# Refining an antibody Fv against a winged helix-turn-helix protein

The target is a winged helix-turn-helix domain-containing protein from Enterococcus hulanensis: PVHPKKNLTISSLPLSASEERLLTILYQHQTVVTSREDLCREMWRKPKTHSTMSQLSTLVSKLKRKLEEVGLNGEIIETSWGQGYRLSEQAYEQLYMEEH

The starting Fv has a heavy chain (HC) and a light chain (LC), each numbered sequentially: VH: DVQLQESGPSLVKPSQTLSLTCSVTGDSISSGFKSWIRKFPGNRLEYMGYVLRSGKTGYNPSLKSRISITRDTSKNQYYLDLNSVTTEDTATYYCANGGLAYWGQGTLVTVSA VL: DIVLTQSPATLSVTPGNSVSLSCRASQSITTFLHWYQQKSHESPRLLIKAAYTRLSGIPSRFSGSGSGTDFTLSINSVETEDFGMYFCQQQIPPLTTFGGGTKLEIK

Modelled complex:
């Protein structure tokens, strides 16, 4: 099966501000696994707590769903259990950061 | 832990192709680009380019079509070919992985007649 | 291309004193600025990622700050093992670039 390959600009996606921020952070790490602690720090400048971990998990789930809705295929955000999250290479190749 | 090591010739003549190998040992959960970086005399660093596990590449435009980065995932190796070298390509060459968190020790390549 | 300008080029300091190293970007890179140390005959070592996140194993005397275009690496109470080159780096596509470096040397 053939699906048109589409590069999607992050800032043009129908994401909340928090979802866009998380996607931008994951994109900037260039598919490197980023720990939940580091993500909480980068997202909110806060330490890892039960509350920030829950917020992060929910946000990742929402982001993943919205990326699927706009047509990204395959595993989009990989969970490296015990280590954190990363953007898959496939998702990275379909996304584009806005240039100015 | 993850270790990277560059190998290849230390002396290359002008107009030849510089070819280097990066060997990665220790299984790594590190993701990210398989990168080549060089350091010129005078301590300037230049990012040369990367290859993904899929084989896709991205190159520094200043290196135009002279550069080729490839990989062999079965050997856990990736490679740099830089064509048509001049003395200005004399530098210490590094391979790096994991968002540039893991670097090889570097190999000095001198381009000289 | 995003140009990173580091200053000063050379910084002489007596061990025990504190220093700040500057990196300025030609356009906003938000907080995606990374700092590296390179000692003589060694490979670069990542110290700080994303402007302020210190990697595991990096002494707490190293800290990073800044966002947008102006970034600082601070070293409180410099120790003798800290002398060497310091580079900033950004990775906003399409091209990863490095600053020109600051040499930290003993006064």
């Amino acid at each position: 099966p053939v699906h048109p390959k589409k590069n999607l600009t992050i800032s043009s996606l129908p994401l909340s501000a928090s979802e866009e921020r998380l996607l931008t952070i994951l994109y900037q790490h260039q598919t490197v696994v980023t720990s939940r602690e580091d993500l909480c720090r980068e997202m909110w400048r806060k330490p890892k707590t039960h509350s920030t971990m829950s917020q992060l998990s929910t946000l990742v789930s929402k982001l993943k769903r919205k990326l699927e809705e706009v047509g990204l295929n395959g595993e989009i955000i990989e969970t490296s259990w015990g280590q954190g999250y990363r953007l898959s290479e496939q998702a990275y190749e379909q996304l584009y950061m806005e240039e100015h | 832990d993850v270790q990277l090591q560059e190998s290849g010739p230390s002396l290359v003549k002008p107009s030849q192709t510089l070819s280097l190998t990066c060997s990665v040992t220790g299984d790594s959960i590190s993701s990210g680009f398989k990168s080549w970086i060089r350091k010129f005399p005078g301590n300037r660093l230049e990012y040369m380019g990367y290859v993904l596990r899929s084989g896709k590449t991205g190159y520094n435009p200043s290196l135009k079509s002279r550069i080729s980065i490839t990989r062999d995932t079965s050997k856990n190796q990736y490679y740099l070919d830089l064509n048509s070298v001049t003395t200005e390509d004399t530098a210490t060459y590094y391979c790096a992985n994991g968002g540039l968190a893991y670097w090889g020790q570097g190999t000095l390549v001198t381009v000289s007649a | 291309d995003i140009v990173l300008t580091q200053s000063p080029a050379t910084l002489s300091v007596t061990p025990g004193n504190s220093v700040s190293l500057s990196c300025r970007a030609s356009q906003s890179i938000t907080t995606f600025l990374h700092w590296y140390q390179q000692k003589s005959h060694e490979s670069p070592r990542l110290l700080i990622k994303a402007a302020y996140t210190r990697l595991s194993g990096i002494p707490s005397r190293f800290s990073g700050s800044g966002s947008g275009t102006d970034f600082t690496l601070s070293i409180n109470s410099v120790e003798t093992e800290d002398f060497g080159m310091y580079f900033c780096q950004q990775q906003i596509p399409p091209l990863t670039t490095f600053g020109g470096g600051t040499k930290l040397e003993i006064k």

All structures and binding effects here are computed predictions, not measurements.

## HC Phe33 to Tyr and LC Gln91 to Arg

What is the net effect on binding when the starting design, our template, takes these two replacements? A large predicted loss.

HC Phe33, in CDR-H1, rests against target Gln30 and Tyr92. LC Gln91, in CDR-L3, hydrogen-bonds to the backbone of target Gln28 and, through its own backbone, to Gln30. An added hydroxyl or a longer, charged side chain might crowd this patch, but the variant has no reliable pose to examine.

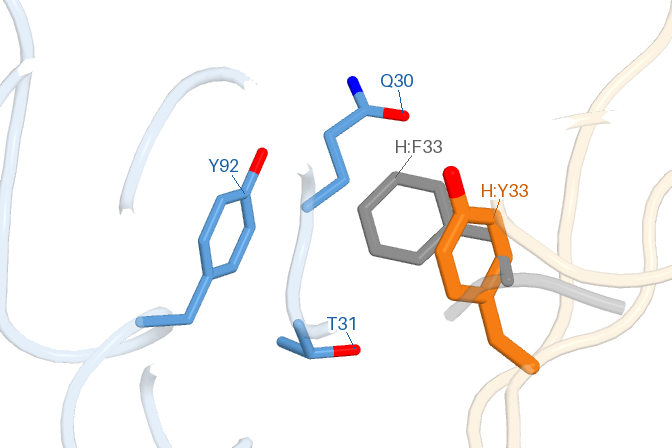
HC Phe33 to Tyr on the template's pose, with the old side chain gray, the new one orange, and target Gln30, Thr31 and Tyr92 blue. In every panel, a dashed line is a polar contact in that particular model; a bond that most other predictions lack is treated as absent in the text.

## HC Arg53 to Tyr and LC Gln91 to Leu

Is this pair harmful or helpful? Very harmful, according to the prediction.

HC Arg53, in CDR-H2, bonds to target Glu89 through its backbone, which tyrosine could in principle also do. Leucine at LC 91 has no amide to offer target Gln28. The variant cannot be placed with confidence, so neither replacement can be singled out.

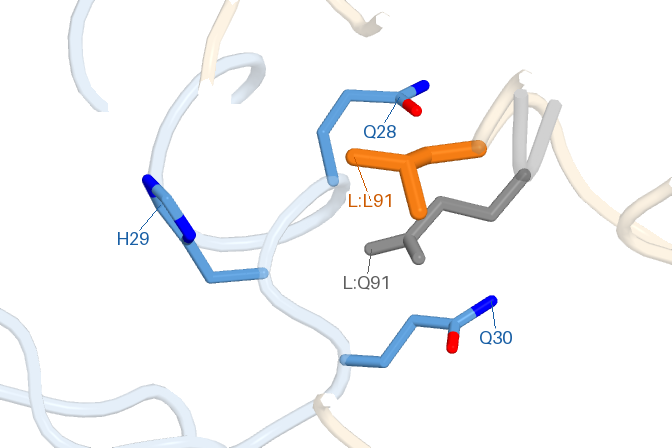
LC Gln91 to Leu on the template's pose, beside target Gln28, His29 and Gln30.

## HC Ser31 to Arg and LC Gln91 to Ser

How do these replacements change affinity for the target? They are expected to lower it sharply.

HC Ser31, in CDR-H1, grazes target Arg86, so arginine could bring like charges together. Serine at LC 91 stays polar but may be too short to reach target Gln28. With no dependable pose, both ideas remain conjecture.

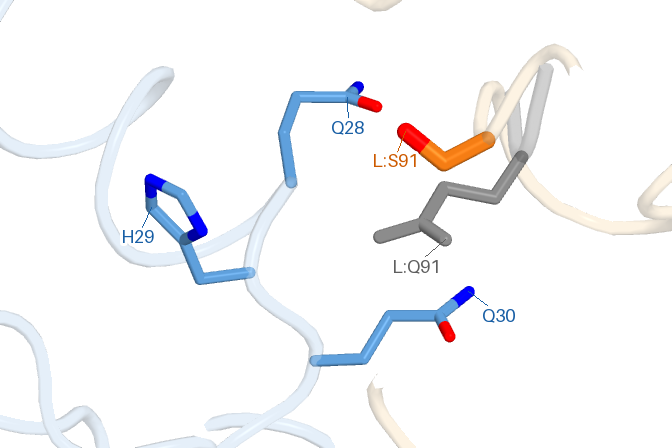
LC Gln91 to Ser on the template's pose, beside target Gln28, His29 and Gln30.

## HC Ile29 to Leu and HC Gly32 to Leu

Are two leucines in CDR-H1 predicted to strengthen or weaken binding? To weaken it greatly.

HC Ile29 leans on target Gln83, while HC Gly32 lies just within reach of target Gln30, Thr31, Val32 and Arg86. Leucine may not fit where glycine sits, though no trustworthy pose emerges to show this.

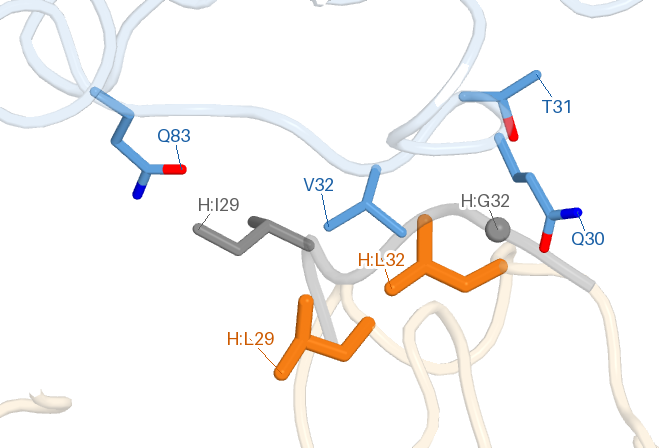
HC Gly32 to Leu and Ile29 to Leu on the template's pose, with target Gln30, Thr31, Val32 and Gln83.

## HC Gly99 to Asn with LC Gln91 to Asn, Ile92 to Leu and Pro94 to Lys

How do these four replacements affect the thermodynamic favourability of binding? It is predicted to go up, and this variant becomes the template.

In CDR-L3, Pro94 has no lasting contact, whereas Lys94 hydrogen-bonds to the backbones of target Tyr92 and Leu95 and lies against Tyr92 and Tyr96. Lysine plausibly suits this spot because the end of a helix exposes carbonyl oxygens. LC Asn91 bonds to target Gln30, and LC Leu92 meets target Met97 and Glu98 where isoleucine meets Gln28. In CDR-H3, Asn99 turns glycine's faint touch on target Val32 into packing against His29 and Val32.

The pose also shifts. HC Ile29 and Ser30 gain backbone hydrogen bonds to target Arg86 and Val33, respectively, while LC packing against target Ile25, Asp38 and Glu42 is lost. The credit belongs to the whole set.

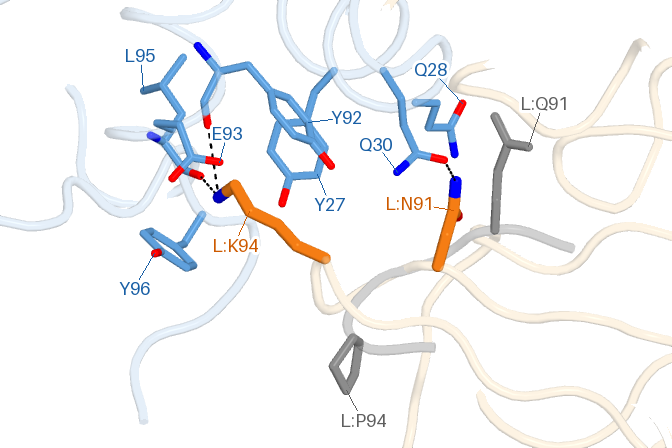
LC Pro94 to Lys and Gln91 to Asn, with target Gln28, Gln30, Tyr92, Leu95 and Tyr96.

## LC Asn91 to Val and LC Lys94 to Pro

What is the net effect of altering the template this way? A large loss in computed binding.

Valine cannot make asparagine's side-chain bond to target Gln30, and proline has no amine for the backbones of target Tyr92 and Leu95. The variant lacks a convincing pose, which suggests that at least one of these positions matters.

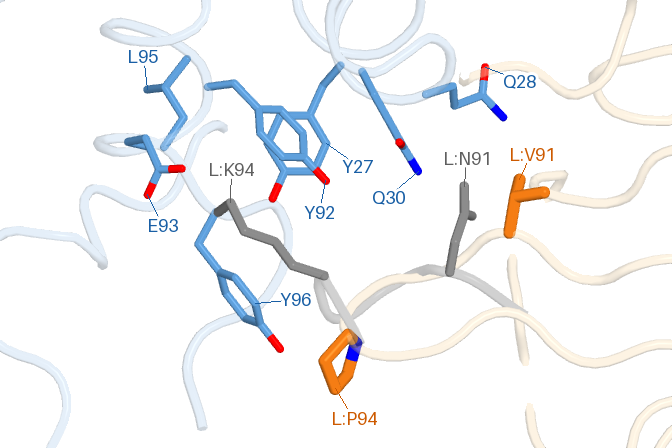
LC Lys94 to Pro and Asn91 to Val, with target Gln28, Gln30, Tyr92, Leu95 and Tyr96.

## HC Ile29 to Tyr, Gly32 to Pro and Arg53 to Asn with LC Asn91 to Tyr

Is this combination harmful or helpful? Harmful to predicted binding, apparently.

HC Tyr29 trades a backbone bond to target Arg86 for contacts with Val33 and Ser80. HC Pro32 reaches target Glu89, and HC Asn53 keeps arginine's contacts there. LC Tyr91 bonds to the backbone of target Gln28 instead of to Gln30. However, HC Ser30 and Phe33 lose their backbone bonds to target Val33 and Thr31, which may outweigh the new contacts.

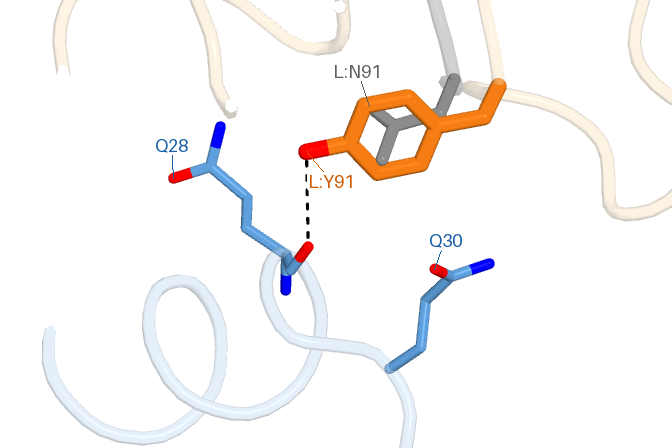
LC Asn91 to Tyr, with target Gln28 and Gln30.

## LC Phe32 to Gln and LC Asn91 to Tyr

How does this pair change affinity? The modelled affinity falls steeply.

LC Phe32, in CDR-L1, covers target Thr24, Tyr27, Gln28 and Met97, and glutamine retains only Gln28 and Met97. LC Tyr91 touches target Gln28 but gives up asparagine's bond to Gln30. Both the lost aromatic surface and the lost bond could contribute.

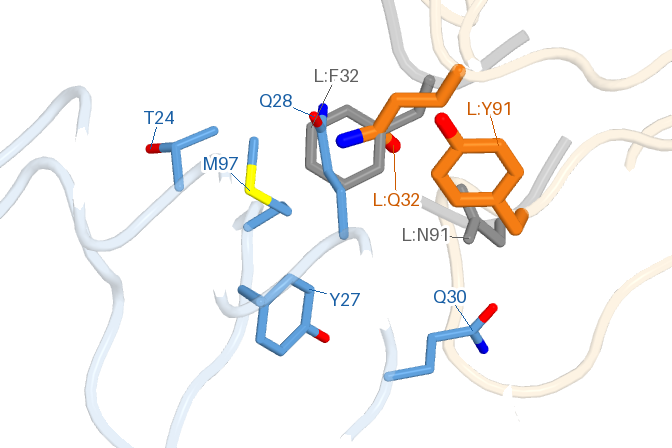
LC Phe32 to Gln and Asn91 to Tyr, with target Thr24, Tyr27, Gln28, Gln30 and Met97.

## HC Ser31 to Asn and LC Thr30 to Asp

Is this variant predicted to strengthen or weaken binding? To strengthen it, so both replacements join the template.

LC Thr30, in CDR-L1, has no regular partner, but aspartate forms a salt bridge with target Arg21. HC Asn31, like serine, only brushes target Val32. Elsewhere, HC Ile29 and Tyr50 gain packing against target Arg86 and Tyr92, LC Phe32 exchanges target Tyr27 and Met97 for Ile25, and LC Lys49 loses a salt bridge to target Glu42. The new charge pair is the likeliest explanation, although the trial does not isolate it.

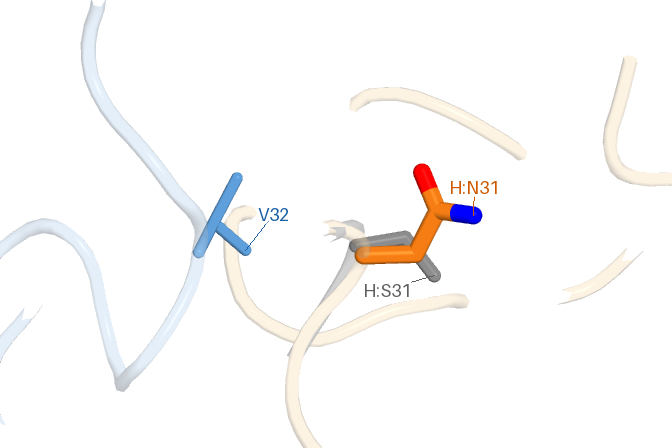
HC Ser31 to Asn, with target Val32.

## HC Gly32 to Leu and Leu52 to Gly with LC Ala50 to Arg and Tyr52 to Gln

What happens to the thermodynamic favourability of binding here? It is predicted to drop a long way.

Two replacements remove packing surface: HC Leu52, in CDR-H2, lies against target Glu89 and Glu93, and LC Tyr52, in CDR-L2, against target Arg45. The others add bulk, at HC 32 near target Thr31 and at LC 50 against target Glu42. Arginine might pair with that glutamate, but no credible pose results.

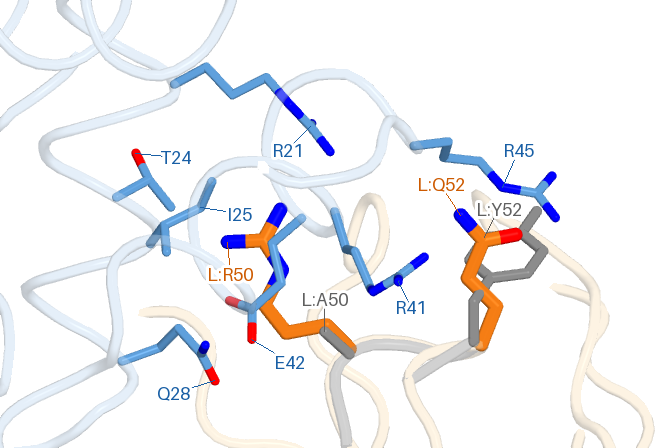
LC Ala50 to Arg and Tyr52 to Gln on the template's pose, with target Arg21, Arg41, Glu42 and Arg45.

## HC Asn31 to Ala and Leu52 to His with LC Thr31 to Asp and Tyr52 to Asp

What is the net effect of these four? A heavy loss in predicted binding.

HC Asn31 only skims target Val32, while histidine at HC 52 changes the surface facing target Glu89 and Glu93. LC Thr31 and Tyr52 sit by target Arg21 and Arg45, so aspartates look complementary. Yet the variant finds no well-defined pose, and nearby opposite charges are evidently no guarantee.

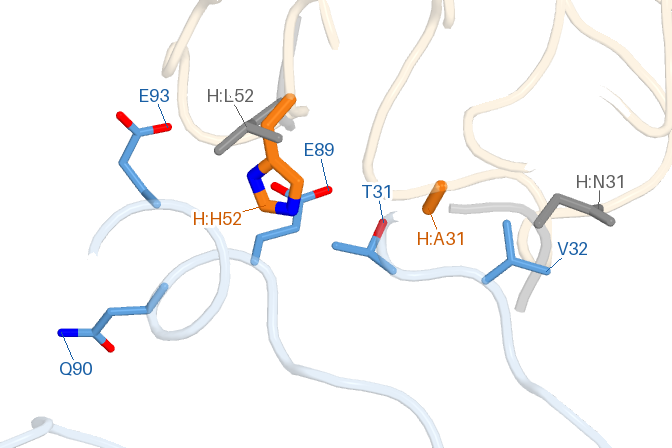
HC Leu52 to His and Asn31 to Ala on the template's pose, with target Thr31, Val32, Glu89 and Glu93.

## HC Leu52 to Phe and Asn99 to Gly with LC Asn91 to Thr and Leu92 to Gln

Are these replacements harmful or helpful? Harmful, as computed.

HC Phe52 adds target Tyr92 to leucine's contacts, but HC Gly99 loosens the hold on target Val32. In this template LC Asn91 bonds to both target Gln30 and the Gln28 backbone, and threonine keeps only the latter bond. LC Gln92 swaps packing against target Met97 for a backbone bond to Tyr27. HC Ser30 again parts from target Val33, so the cost may be spread widely.

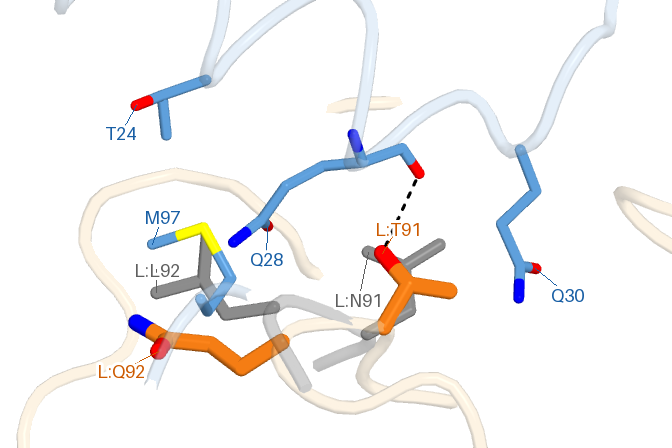
LC Asn91 to Thr and Leu92 to Gln, with target Thr24, Gln28, Gln30 and Met97.

## HC Ser30 to Pro and Tyr50 to Ile with LC Phe32 to Arg and Thr53 to Ile

How does this set change affinity? It is expected to lower it greatly.

Proline lacks a backbone NH and could disturb the pairing of HC 30 with target Val33. Two aromatic rings also go: HC Tyr50 against target Tyr92, and LC Phe32 against target Thr24, Ile25 and Gln28. LC Thr53 merely borders target Asp38, Arg41 and Glu42. The variant's placement is too uncertain to divide the blame.

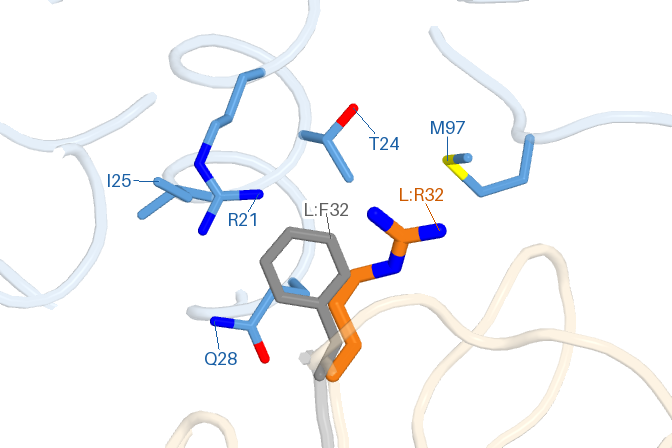
LC Phe32 to Arg on the template's pose, with target Arg21, Thr24, Ile25, Gln28 and Met97.

## HC Phe33 to Gly with LC Lys49 to Asn, Tyr52 to Phe and Asn91 to Leu

Is this variant predicted to strengthen or weaken binding? Neither; predicted binding stays about the same, and the template is kept.

HC Gly33 gives up the ring's packing against target Gln30, Thr31 and Tyr92. At framework position LC 49, a salt bridge to target Asp38 becomes a hydrogen bond to Glu42. LC Phe52 still lies against target Arg45, and LC Leu91 touches target Gln28 without hydrogen bonding. New contacts from HC Leu52 to target Gln30 and HC Ser54 to target Glu89 may compensate, but they do not fully explain such tolerance.

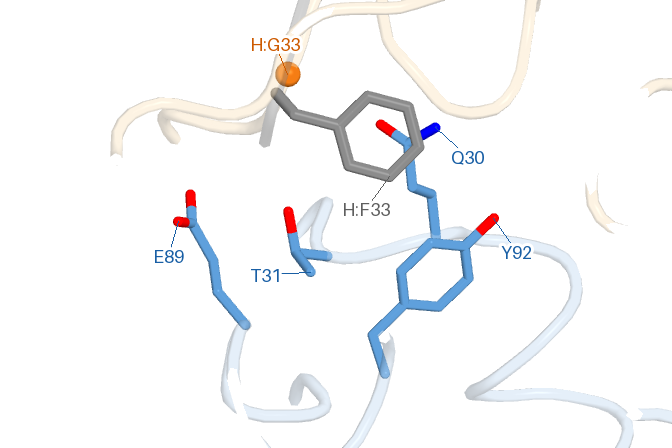
HC Phe33 to Gly, with target Gln30, Thr31, Glu89 and Tyr92.

## LC Tyr52 to Asp and LC Asn91 to Leu

How is the favourability of binding affected by this pair? In the prediction, it goes far down.

LC Asp52 forms a salt bridge with target Arg45 in place of ring packing. LC Leu91 loses asparagine's hydrogen bonds, and LC His34 loses its bond to target Gln28. Since the previous trial tolerates Leu91 alongside Phe52, Arg45 may prefer a ring to an opposite charge, though the other differences prevent a clean comparison.

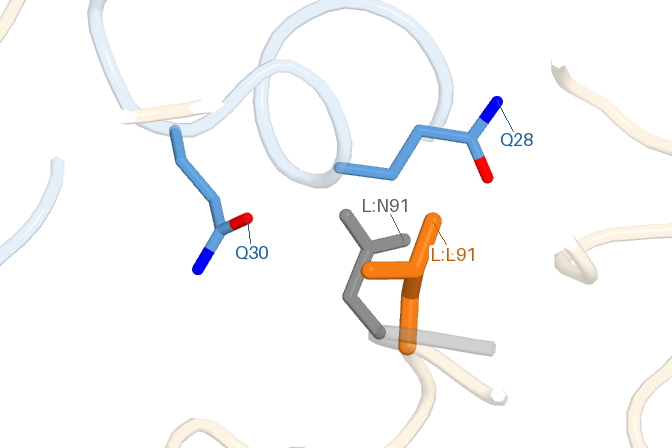
LC Asn91 to Leu, with target Gln28 and Gln30.

## HC Leu52 to Lys and LC His34 to Gln

What is the net effect of these two? A large loss in modelled binding.

HC Lys52 makes no salt bridge with leucine's neighbours, target Glu89 and Glu93. The pose shifts, and it bonds to target Tyr27 and the backbones of Tyr92 and Leu95, the site LC Lys94 occupies in the template. LC Gln34, in CDR-L1, drops histidine's bond to target Gln28, and HC Ser30 leaves target Val33. The rearrangement seems to cost more than it returns.

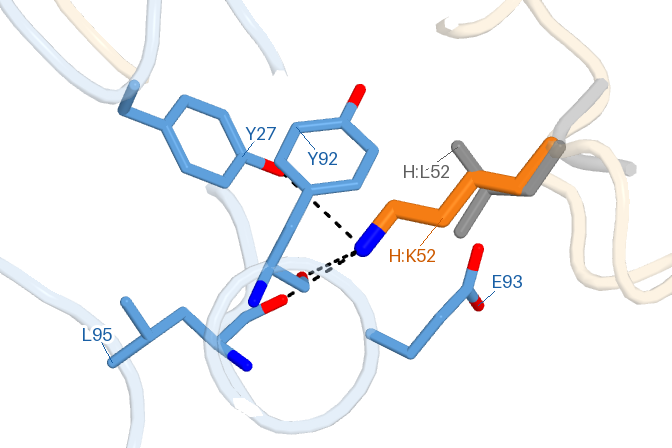
HC Leu52 to Lys, with the template laid onto the new pose beside target Tyr27, Tyr92, Glu93 and Leu95.

## HC Ser30 to Leu and Leu52 to Val with LC Lys49 to Arg and Tyr52 to Phe

Is this group harmful or helpful? Very harmful, by prediction.

HC Leu30 loses serine's backbone pairing with target Val33, and the shorter HC Val52 reaches target Glu89 but not Glu93. LC Arg49 moves the salt bridge from target Asp38 to Glu42, while LC Phe52 stays against target Arg45. Disturbing CDR-H1 may again be costly, even though HC Asn31 picks up a bond to target Val33.

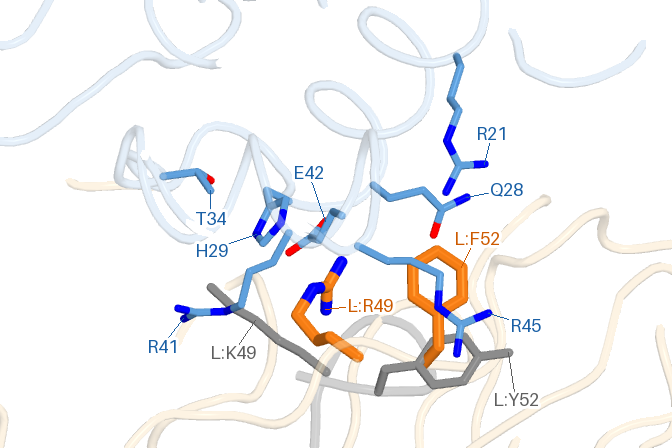
LC Lys49 to Arg and Tyr52 to Phe, with target His29, Arg41, Glu42 and Arg45.

## The resulting design

The best design overall carries HC Ser31 to Asn and Gly99 to Asn, with LC Thr30 to Asp, Gln91 to Asn, Ile92 to Leu and Pro94 to Lys. It is predicted to bind far better than the start, with moderate confidence in the modelled interface.

Its sequence is: VH: DVQLQESGPSLVKPSQTLSLTCSVTGDSISNGFKSWIRKFPGNRLEYMGYVLRSGKTGYNPSLKSRISITRDTSKNQYYLDLNSVTTEDTATYYCANGNLAYWGQGTLVTVSA VL: DIVLTQSPATLSVTPGNSVSLSCRASQSIDTFLHWYQQKSHESPRLLIKAAYTRLSGIPSRFSGSGSGTDFTLSINSVETEDFGMYFCQQNLPKLTTFGGGTKLEIK

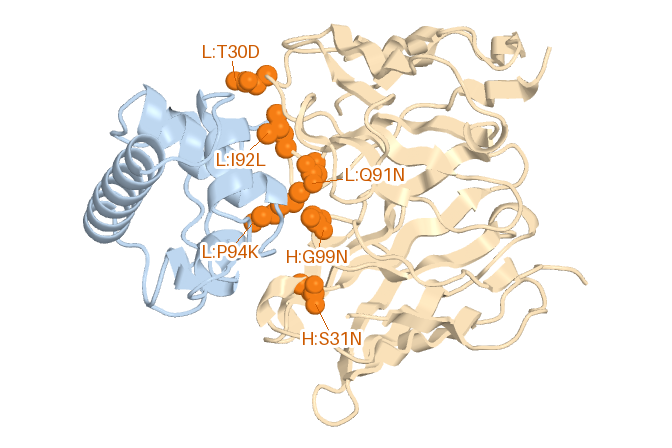
The final complex, with the target pale blue, the binder pale orange and the replaced side chains as orange spheres.

## What does this target want from a binder?

The predictions favor polar side chains that reach specific partners: lysine at LC 94 for the backbones of target Tyr92, Glu93 and Leu95, aspartate at LC 30 for target Arg21, and LC Asn91 and His34 around target Gln28 and Gln30. They also favor a CDR-H1 whose Ile29, Ser30 and Phe33 make backbone bonds to target Arg86, Val33 and Thr31.

For packing, they favor rings at LC 32 against target Thr24, Ile25 and Gln28, at LC 52 against target Arg45, and at HC 50 against target Tyr92. Leucine suits HC 52 by target Glu89 and Glu93, and LC 92 by target Met97, while asparagine at HC 99 meets target Val32.

They disfavor replacing HC Ser30, Gly32 or Leu52, and exchanging the rings at LC 32 or 52 for polar or charged groups, even where a salt bridge is available. HC Phe33, LC Lys49 and LC Asn91 can be replaced together at little predicted cost, so their contacts appear negotiable. Because every trial changes several residues, each of these preferences is inferred from combinations.